# Mutating an antibody Fv against a DUF86 domain-containing protein

The target was a DUF86 domain-containing protein from the Bacteroidota/Chlorobiota group.

Target sequence: MSKRKPDVYLQDILESIKHIQTFLDGVSENEFYKNVEKQDAVLRRLEIIGEAVKHLPEEIRENHPDIPWRQIAGIRDIIIHEYFGVTLEMIWVVTTEDILDLKTKVEELIKSNH

Starting Fv, numbered sequentially along each chain: VH: QVQLVQSGAEVKKPGESVKVSCKASGYNFEYSSVHWVRQAPGQGLEWMGWIIAFLERTQYNEKFKGRVTITADKSTSTAYMELSSLRSEDTAVYYCARGGLGFGYWGQGTTVTVSS VL: DIQMTQSPSSLSASVGDRVTITCKASQNIYDDLAWYQQKPGKAPKLLISSASSLQSGVPSRFSGSGSGTDFTLTISSLQPEDFATYFCQQDSLSPSTFGQGTKVEIK

Computed backbone of the complex, before any changes:
């Protein structure tokens, strides 16, 4: 059944972004690199975001080409296959830059009752 | 084992461009940053910019005023640095390095000589 | 841009000496500092990351300390292979910047 409601996935994305922001509040890049517990917490939220993005209707992704949907959805697969040390720089860039843009767009989509 | 292998030495004239390659192996190239750093003869190190291929994201040192372009080819695990409008001051050894907490892996360096 | 100032610019020392090199950042860089060793004709070699974390394969006579703006690299007992140029690097704010280098020469 293709009855997955976009609002559920959009809310999952938004909630996960808010958790990441809480986890990283007052945390420097080097502190993040040293804190395995924060790394694990952030990676878990990125997995949820990536999975939720994969379930969004293609129309939503097509209407917002400024969001790097492919890269966000691909983070889940990277987490499964990568060691934290090698990918932590990429994770830091995503969590401090890309998810802020995503948050703004998801908030707009939710308000438009998309 | 992580390895970065750069293209060979280049001799150029002022006003030309140079494109240096950096082929990576032994790690997941597209998920790590590649940094470019140069060193003029007898001088210190100067950071030029970085790329993360998976994100298609670059960052540049403004000192180069848009003369530097960093690209990557994921299929060959190769990063490129192109420096245009060359000047004699651009004579240097150009290094690529894998990013992270400090740069633990460096290419062997590519000497670029700019002379009239 | 964050300026990184090393002291001294050069020094002469004997095998067995304790060598101390300092690096000062123009603003707070937390512990986002790396130390490199470079020998003529070679790429830099990472010795220390995050101000004090010794890289695998680097001898324990190398140590780093500091945070904020003031950082120190120490070689507790200088060896013949340690005669080289040493650089600090900050990677806290773009653009990443290096100190001007400290050349350690045999006395």
């Amino acid at each position: 059944m293709s009855k997955r409601k976009p609002d559920v996935y959009l809310q999952d994305i938004l909630e996960s972004i808010k958790h990441i922001q809480t986890f990283l509040d007052g945390v420097s890049e080097n502190e993040f690199y040293k804190n395995v517990e924060k790394q694990d917490a952030v990676l878990r939220r990125l997995e949820i975001i990536g999975e939720a993005v994969k379930h969004l209707p293609e129309e939503i992704r097509e209407n917002h080409p400024d969001i790097p949907w492919r890269q966000i959805a691909g983070i889940r697969d990277i987490i499964i296959h990568e060691y934290f040390g090698v990918t932590l720089e990429m994770i830091w860039v995503v969590t401090t830059e890309d998810i802020l843009d995503l948050k703004t767009k998801v908030e707009e989509l939710i308000k438009s009752n998309h | 084992q992580v390895q970065l292998v750069q293209s060979g030495a280049e001799v150029k004239k002022p006003g030309e461009s140079v494109k240096v390659s950096c082929k990576a192996s032994g790690y997941n190239f597209e998920y790590s940053s590649v940094h470019w750093v140069r060193q003029a003869p007898g001088q210190g190190l100067e950071w030029m910019g970085w790329i993360i291929a998976f994100l298609e994201r670059t960052q540049y040192n403004e000192k180069f005023k848009g003369r530097v372009t960093i690209t990557a080819d994921k299929s060959t695990s190769t990063a490129y640095m192109e420096l245009s409008s060359l000047r004699s001051e651009d004579t240097a050894v150009y290094y690529c390095a894998r990013g992270g907490l400090g740069f633990g892996y460096w290419g062997q360096g590519t000497t670029v000589t700019v002379s009239s | 841009d964050i300026q990184m100032t090393q002291s001294p610019s050069s020094l002469s020392a004997s095998v067995g000496d304790r060598v101390t090199i300092t690096c000062k950042a123009s603003q707070n860089i937390y512990d986002d500092l790396a130390w490199y060793q470079q020998k003529p004709g070679k790429a830099p070699k990472l010795l220390i990351s995050s101000a004090s974390s010794l890289q695998s394969g680097v001898p324990s006579r190398f140590s780093g300390s500091g945070s904020g703006t003031d950082f120190t690299l120490t070689i507790s007992s200088l060896q013949p292979e340690d005669f080289a140029t040493y650089f600090c690097q900050q990677d806290s704010l773009s653009p990443s910047t290096f100190g001007q280098g400290t050349k350690v020469e045999i006395k």

All structures and binding changes here were predicted by computation, not measured.

## Step 1: VH L55->W and VH L101->V

This pair was predicted to be damaging relative to the starting baseline. VH L55 had rested on a hydrophobic patch of target M90, V93 and V94, and VH L101 on target Y33. The mutant could not be placed reliably, so its contacts were unknown. Tryptophan may have been too bulky, or valine too short.

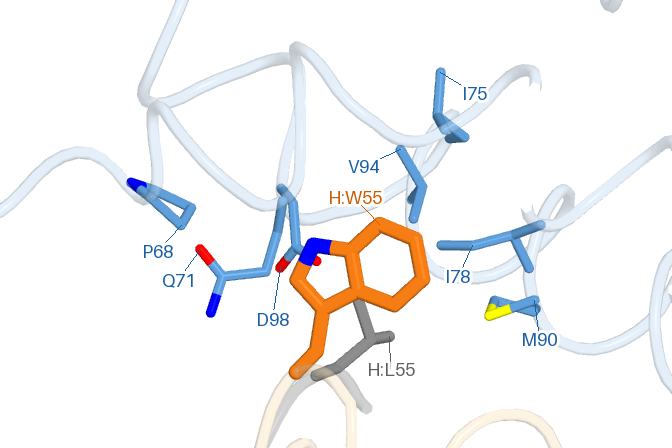
VH L55->W, with the old side chain in gray, the new one in orange and target residues, including M90 and V94, in blue. In every panel, a dashed line is a polar contact in that particular model; a bond that most other predictions lack is treated as absent in the text.

## Step 2: VH Y31->K and VH L55->M

Together, these mutations were predicted to be damaging. The ring of VH Y31, in CDR-H1, had lain against target I78, E82 and M90. Lysine could in principle pair with that glutamate, but no dependable binding mode emerged. Losing the flat ring was a plausible cause, though the flexible methionine may have contributed.

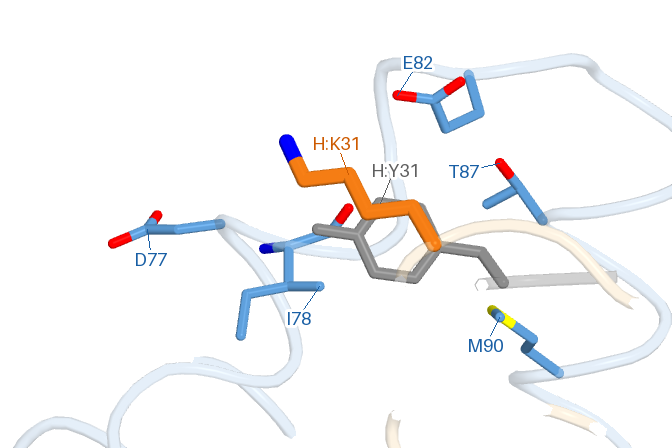
VH Y31->K with target I78, E82 and M90.

## Step 3: VL D31->S and VL D32->T

Replacing both CDR-L1 aspartates was predicted to be damaging. Each had hydrogen-bonded to target N30, and VL D31 had also formed a salt bridge with target K34. The mutant's placement was uncertain. Serine and threonine offer hydrogen bonds but no charge, so weaker attraction to that lysine may have mattered.

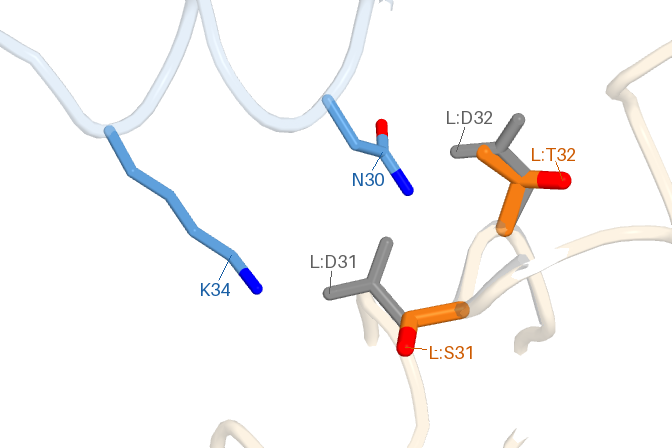
VL D31->S and VL D32->T overlaid on the baseline pose, with target N30 and K34.

## Step 4: VH W50->D and VL D32->W

This combination was predicted to be damaging. VH W50 had covered target V93, while VL D32 had bonded to target N30, and no convincing complex was found without them. The swap arguably mismatched both sites, putting a charge beside a hydrophobic residue and a large ring at a polar contact.

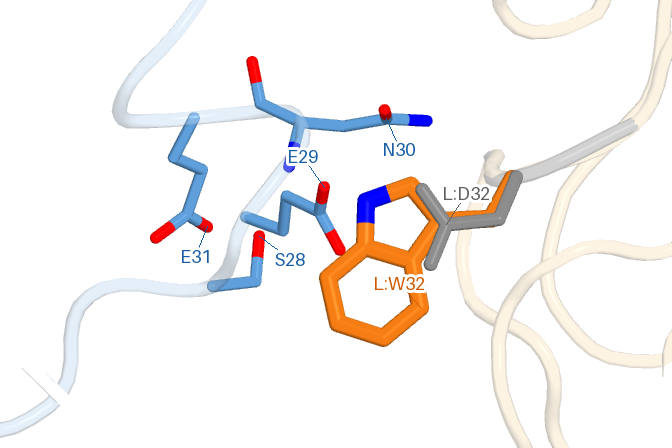
VL D32->W overlaid on the baseline pose, with target S28, E29, N30 and E31.

## Step 5: VL D32->E

This mutation was predicted to be tolerated, with essentially no change. Glutamate still leaned on target N30 but lacked the hydrogen bond that aspartate had made. That bond therefore looked dispensable, at least while charge and packing remained. With nothing gained, the baseline kept VL D32.

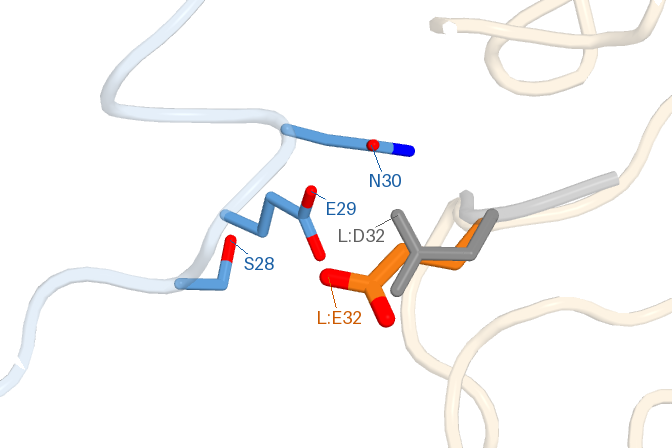
VL D32->E with target S28, E29 and N30.

## Step 6: VH F54->I and VH G99->T

The double mutation was predicted to be damaging. VH F54, in CDR-H2, had nestled among target Q71, G74, I78 and M90, whereas VH G99 had only grazed target E89. The new geometry was unresolved. Isoleucine may have filled the ring's space poorly, or threonine may have strained CDR-H3.

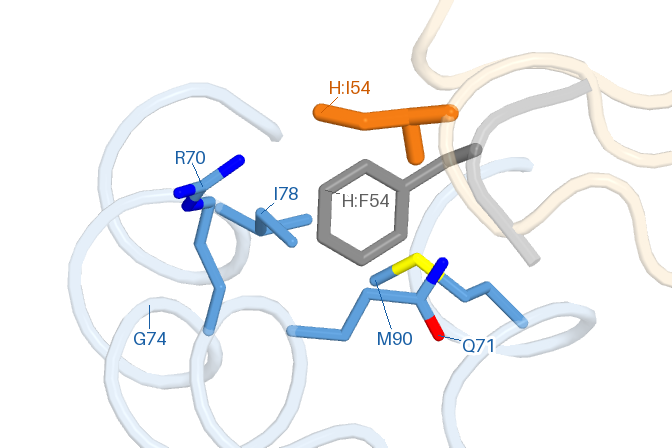
VH F54->I with target Q71, G74, I78 and M90.

## Step 7: VH L55->F

On its own, phenylalanine here was predicted to be damaging. Leucine's fit against target M90, V93 and V94 gave way to an uncertain arrangement. Hydrophobicity alone was apparently insufficient. A preference for leucine's compact, branched shape would also fit the earlier tryptophan and methionine variants.

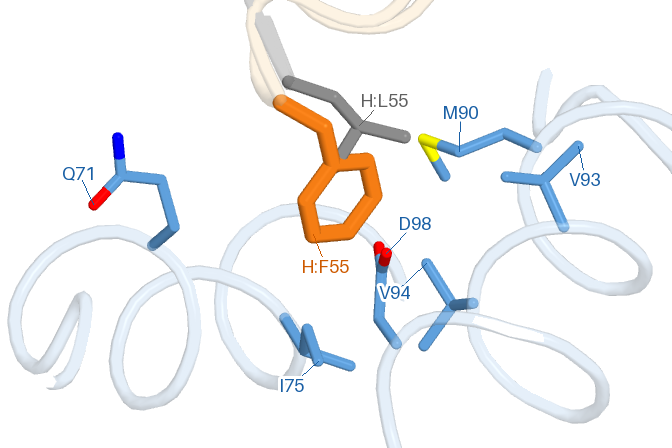
VH L55->F with target M90, V93 and V94.

## Step 8: VH L101->E

Glutamate at this CDR-H3 position was predicted to be damaging. Leucine had met target Y33, and no trustworthy contacts could be assigned to its replacement. A carboxylate is costly to strip of water, which suggested that this spot preferred a nonpolar side chain.

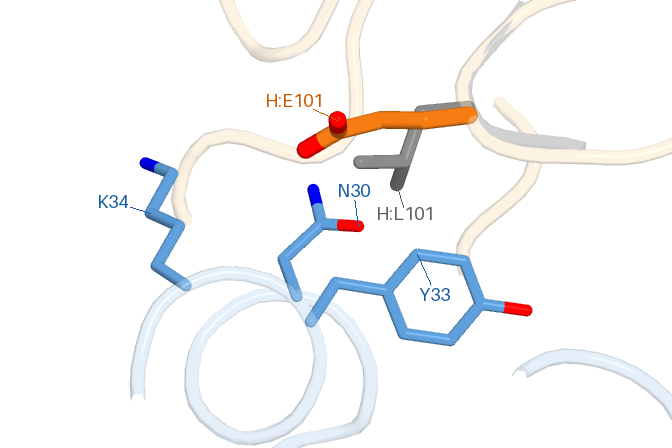
VH L101->E overlaid on the baseline pose, with target N30, Y33 and K34.

## Step 9: VH Y31->R and VL D32->E

These mutations were predicted to be damaging, and left the complex poorly defined. Because VL D32->E, beside target N30, had been tolerated alone, suspicion fell on the arginine. Like lysine, it probably could not reproduce tyrosine's packing across target I78, E82 and M90.

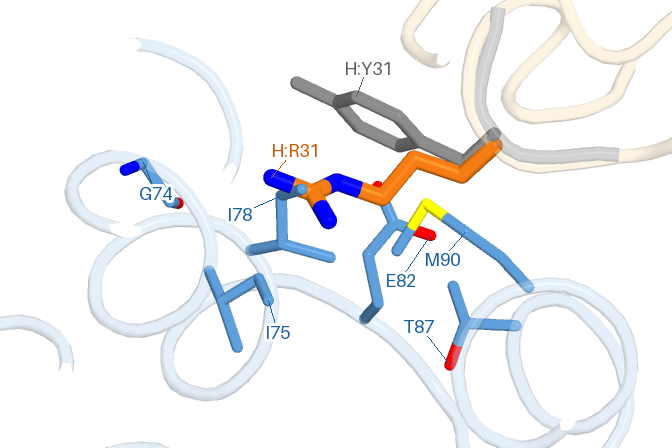
VH Y31->R overlaid on the baseline pose, with target I78, E82 and M90.

## Step 10: VH Y31->W

Enlarging this ring was predicted to be damaging. Tyrosine had fitted against target I78, E82 and M90, while the tryptophan variant found no clear orientation. The site thus seemed sensitive to size and shape, beyond simply wanting an aromatic residue.

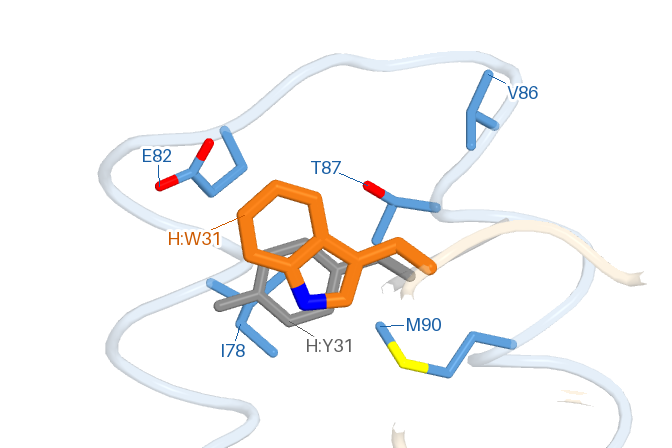
VH Y31->W with target I78, E82, V86, T87 and M90.

## Step 11: VH G100->N and VL D32->H

Making these two changes was predicted to be damaging. VH G100 had just brushed target E89, and VL D32 had hydrogen-bonded to target N30. Without a reliable mutant structure, the contacts could not settle the cause. Reduced loop flexibility and the lost negative charge were both candidates.

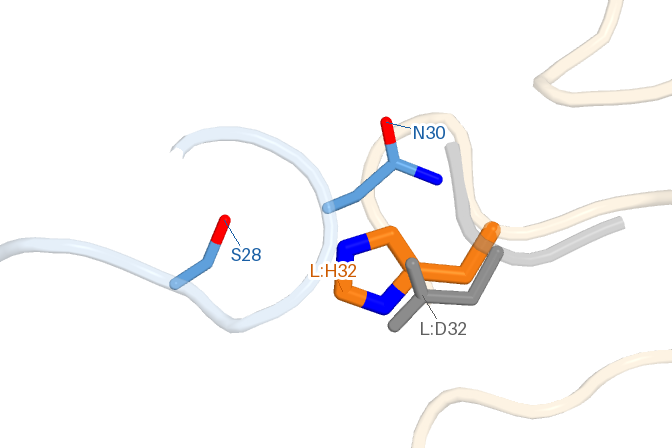
VL D32->H with target S28 and N30.

## Step 12: VH F54->H

Exchanging one ring for the other was predicted to be damaging. Phenylalanine had sat against target Q71, G74, I78 and M90, but where histidine would sit remained unclear. Its smaller, more polar ring was probably a poorer partner for the nonpolar isoleucine and methionine.

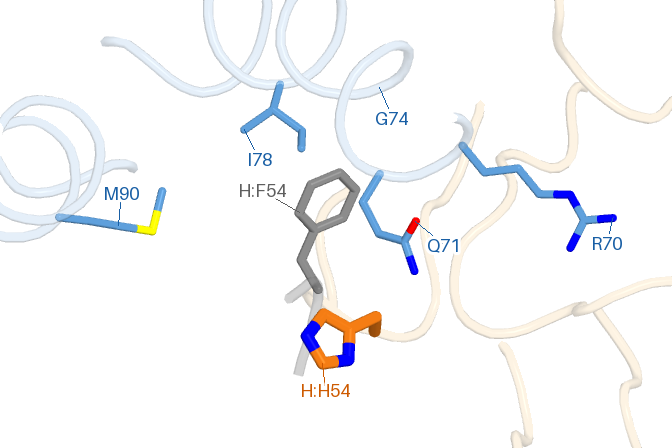
VH F54->H with target Q71, G74, I78 and M90.

## Step 13: VH S32->L

Leucine here was predicted to be damaging. Serine had made only marginal contact with target V86, and the larger residue yielded no credible bound arrangement. That faint contact explained little. Perhaps the added bulk disturbed CDR-H1, where neighbouring VH Y31 and VH S33 engaged the target.

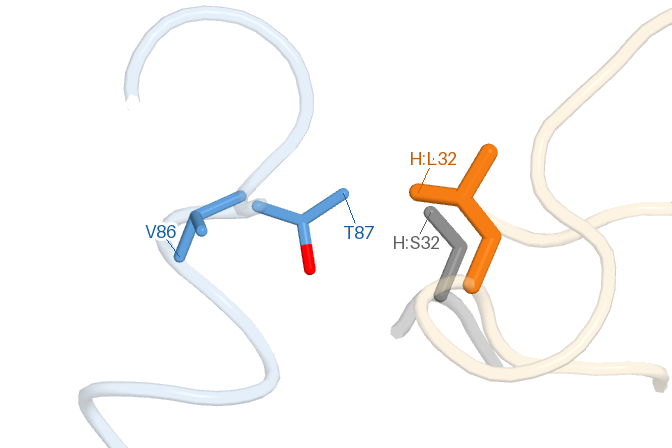
VH S32->L with target V86 and T87.

## Step 14: VH Y31->F and VH G100->H

In combination, these were predicted to be damaging. Phenylalanine retained the ring that had covered target I78, E82 and M90, dropping only the hydroxyl, while histidine added a sizeable side chain near target E89. The resulting complex was too uncertain to interpret. The hydroxyl may have mattered, or CDR-H3 may have needed its glycine, which would also fit step 11.

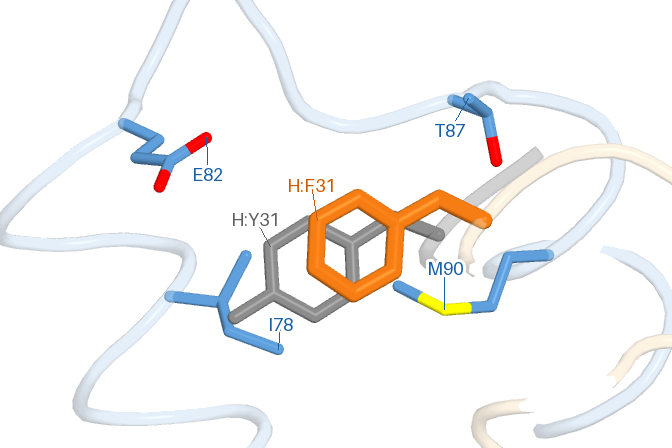
VH Y31->F with target I78, E82, T87 and M90.

## Step 15: VH F54->Y and VH L101->M

This pair was predicted to be advantageous, and both mutations entered the baseline. VH Y54 kept the packing against target Q71, I78 and M90, lost that against G74, and gained a hydrogen bond to the Q71 backbone. VH M101 rested on target Y33 as leucine had. Elsewhere, VL D31 stopped hydrogen-bonding to target N30.

Tyrosine plausibly helped by adding a polar anchor while preserving the six-membered ring that isoleucine and histidine lacked. However, methionine may also have moulded better to target Y33, and neither mutation was tried alone.

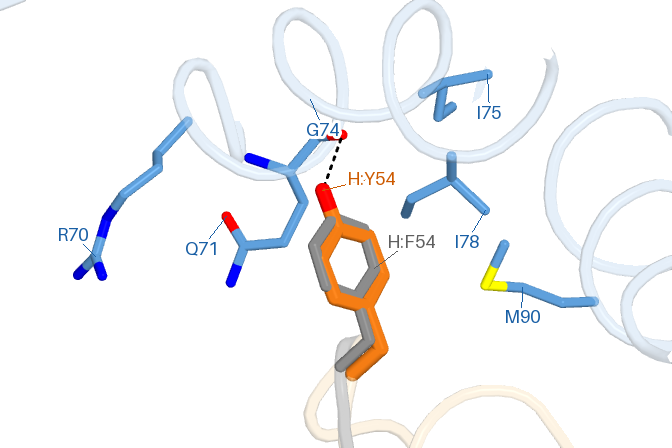
VH F54->Y with target Q71, G74, I78 and M90.

## Step 16: VH H35->R

Against the updated baseline, arginine at this CDR-H1 position was predicted to be advantageous, and it was kept. Histidine had scarcely reached target E89, whereas arginine formed a salt bridge with it. The longer side chain and its dependable positive charge probably explained the gain, giving a charged partner to a glutamate already hydrogen-bonded by VH S33.

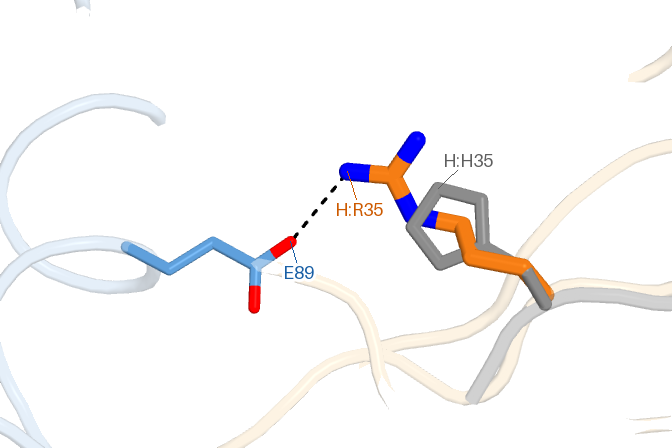
VH H35->R with target E89.

## Step 17: VH R57->K and VL Y30->N

These two mutations were predicted to be advantageous and were carried forward. In CDR-H2, lysine preserved arginine's salt bridges with target E97 and D98 and added packing against target V93 and E97. In CDR-L1, tyrosine had leaned on target S28, which asparagine hardly contacted. The slimmer lysine may have settled closer to the helix, or shedding a bulky peripheral ring may have eased the fit. Their contributions could not be separated.

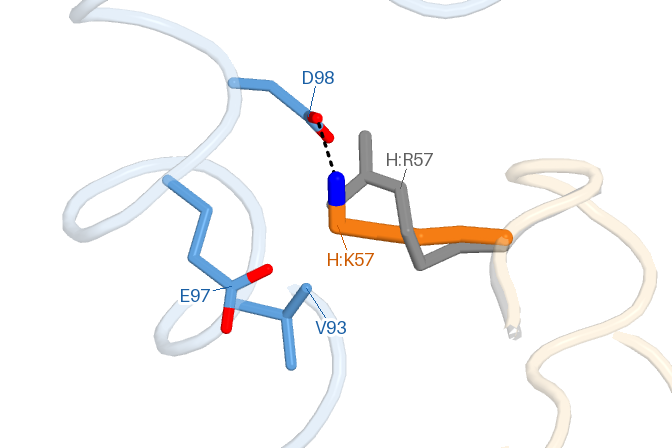
VH R57->K with target V93, E97 and D98.

## The final design and what the target favored

The best design combined VH H35->R, VH F54->Y, VH R57->K, VH L101->M and VL Y30->N. It was predicted to be far better than the start, with moderate confidence in the modelled interface.

Final Fv: VH: QVQLVQSGAEVKKPGESVKVSCKASGYNFEYSSVRWVRQAPGQGLEWMGWIIAYLEKTQYNEKFKGRVTITADKSTSTAYMELSSLRSEDTAVYYCARGGMGFGYWGQGTTVTVSS VL: DIQMTQSPSSLSASVGDRVTITCKASQNINDDLAWYQQKPGKAPKLLISSASSLQSGVPSRFSGSGSGTDFTLTISSLQPEDFATYFCQQDSLSPSTFGQGTKVEIK

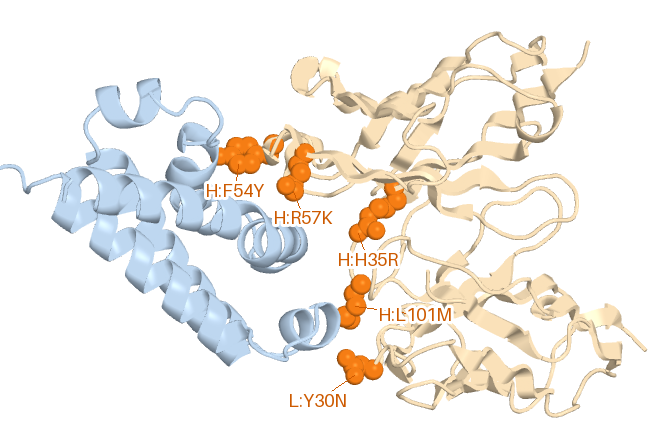
The final complex, with the target in pale blue, the Fv in pale orange and the mutated side chains as orange spheres.

The predictions favored a closely fitted hydrophobic core: tyrosines at VH 31 and 54 over target I78 and M90, leucine at VH 55 against target M90, V93 and V94, and VH W50 and I52 alongside. A nonpolar residue such as methionine suited VH 101, beside target Y33.

Around that core, they favored complementary charges: positive at VH 35 for target E89 and at VH 57 for target E97 and D98, and negative at VL 31 and 32 near target K34 and N30. VH N28, VH S33 and VL S50 supplied hydrogen bonds to target E82, E89 and N30, respectively.

Single mutations argued against tryptophan at VH 31, leucine at VH 32, histidine at VH 54, phenylalanine at VH 55 and glutamate at VH 101. Placing a positive charge at VH 31, removing the CDR-L1 acids, or replacing VH W50, G99 or G100 also looked unfavorable, although those predictions came only from paired mutations.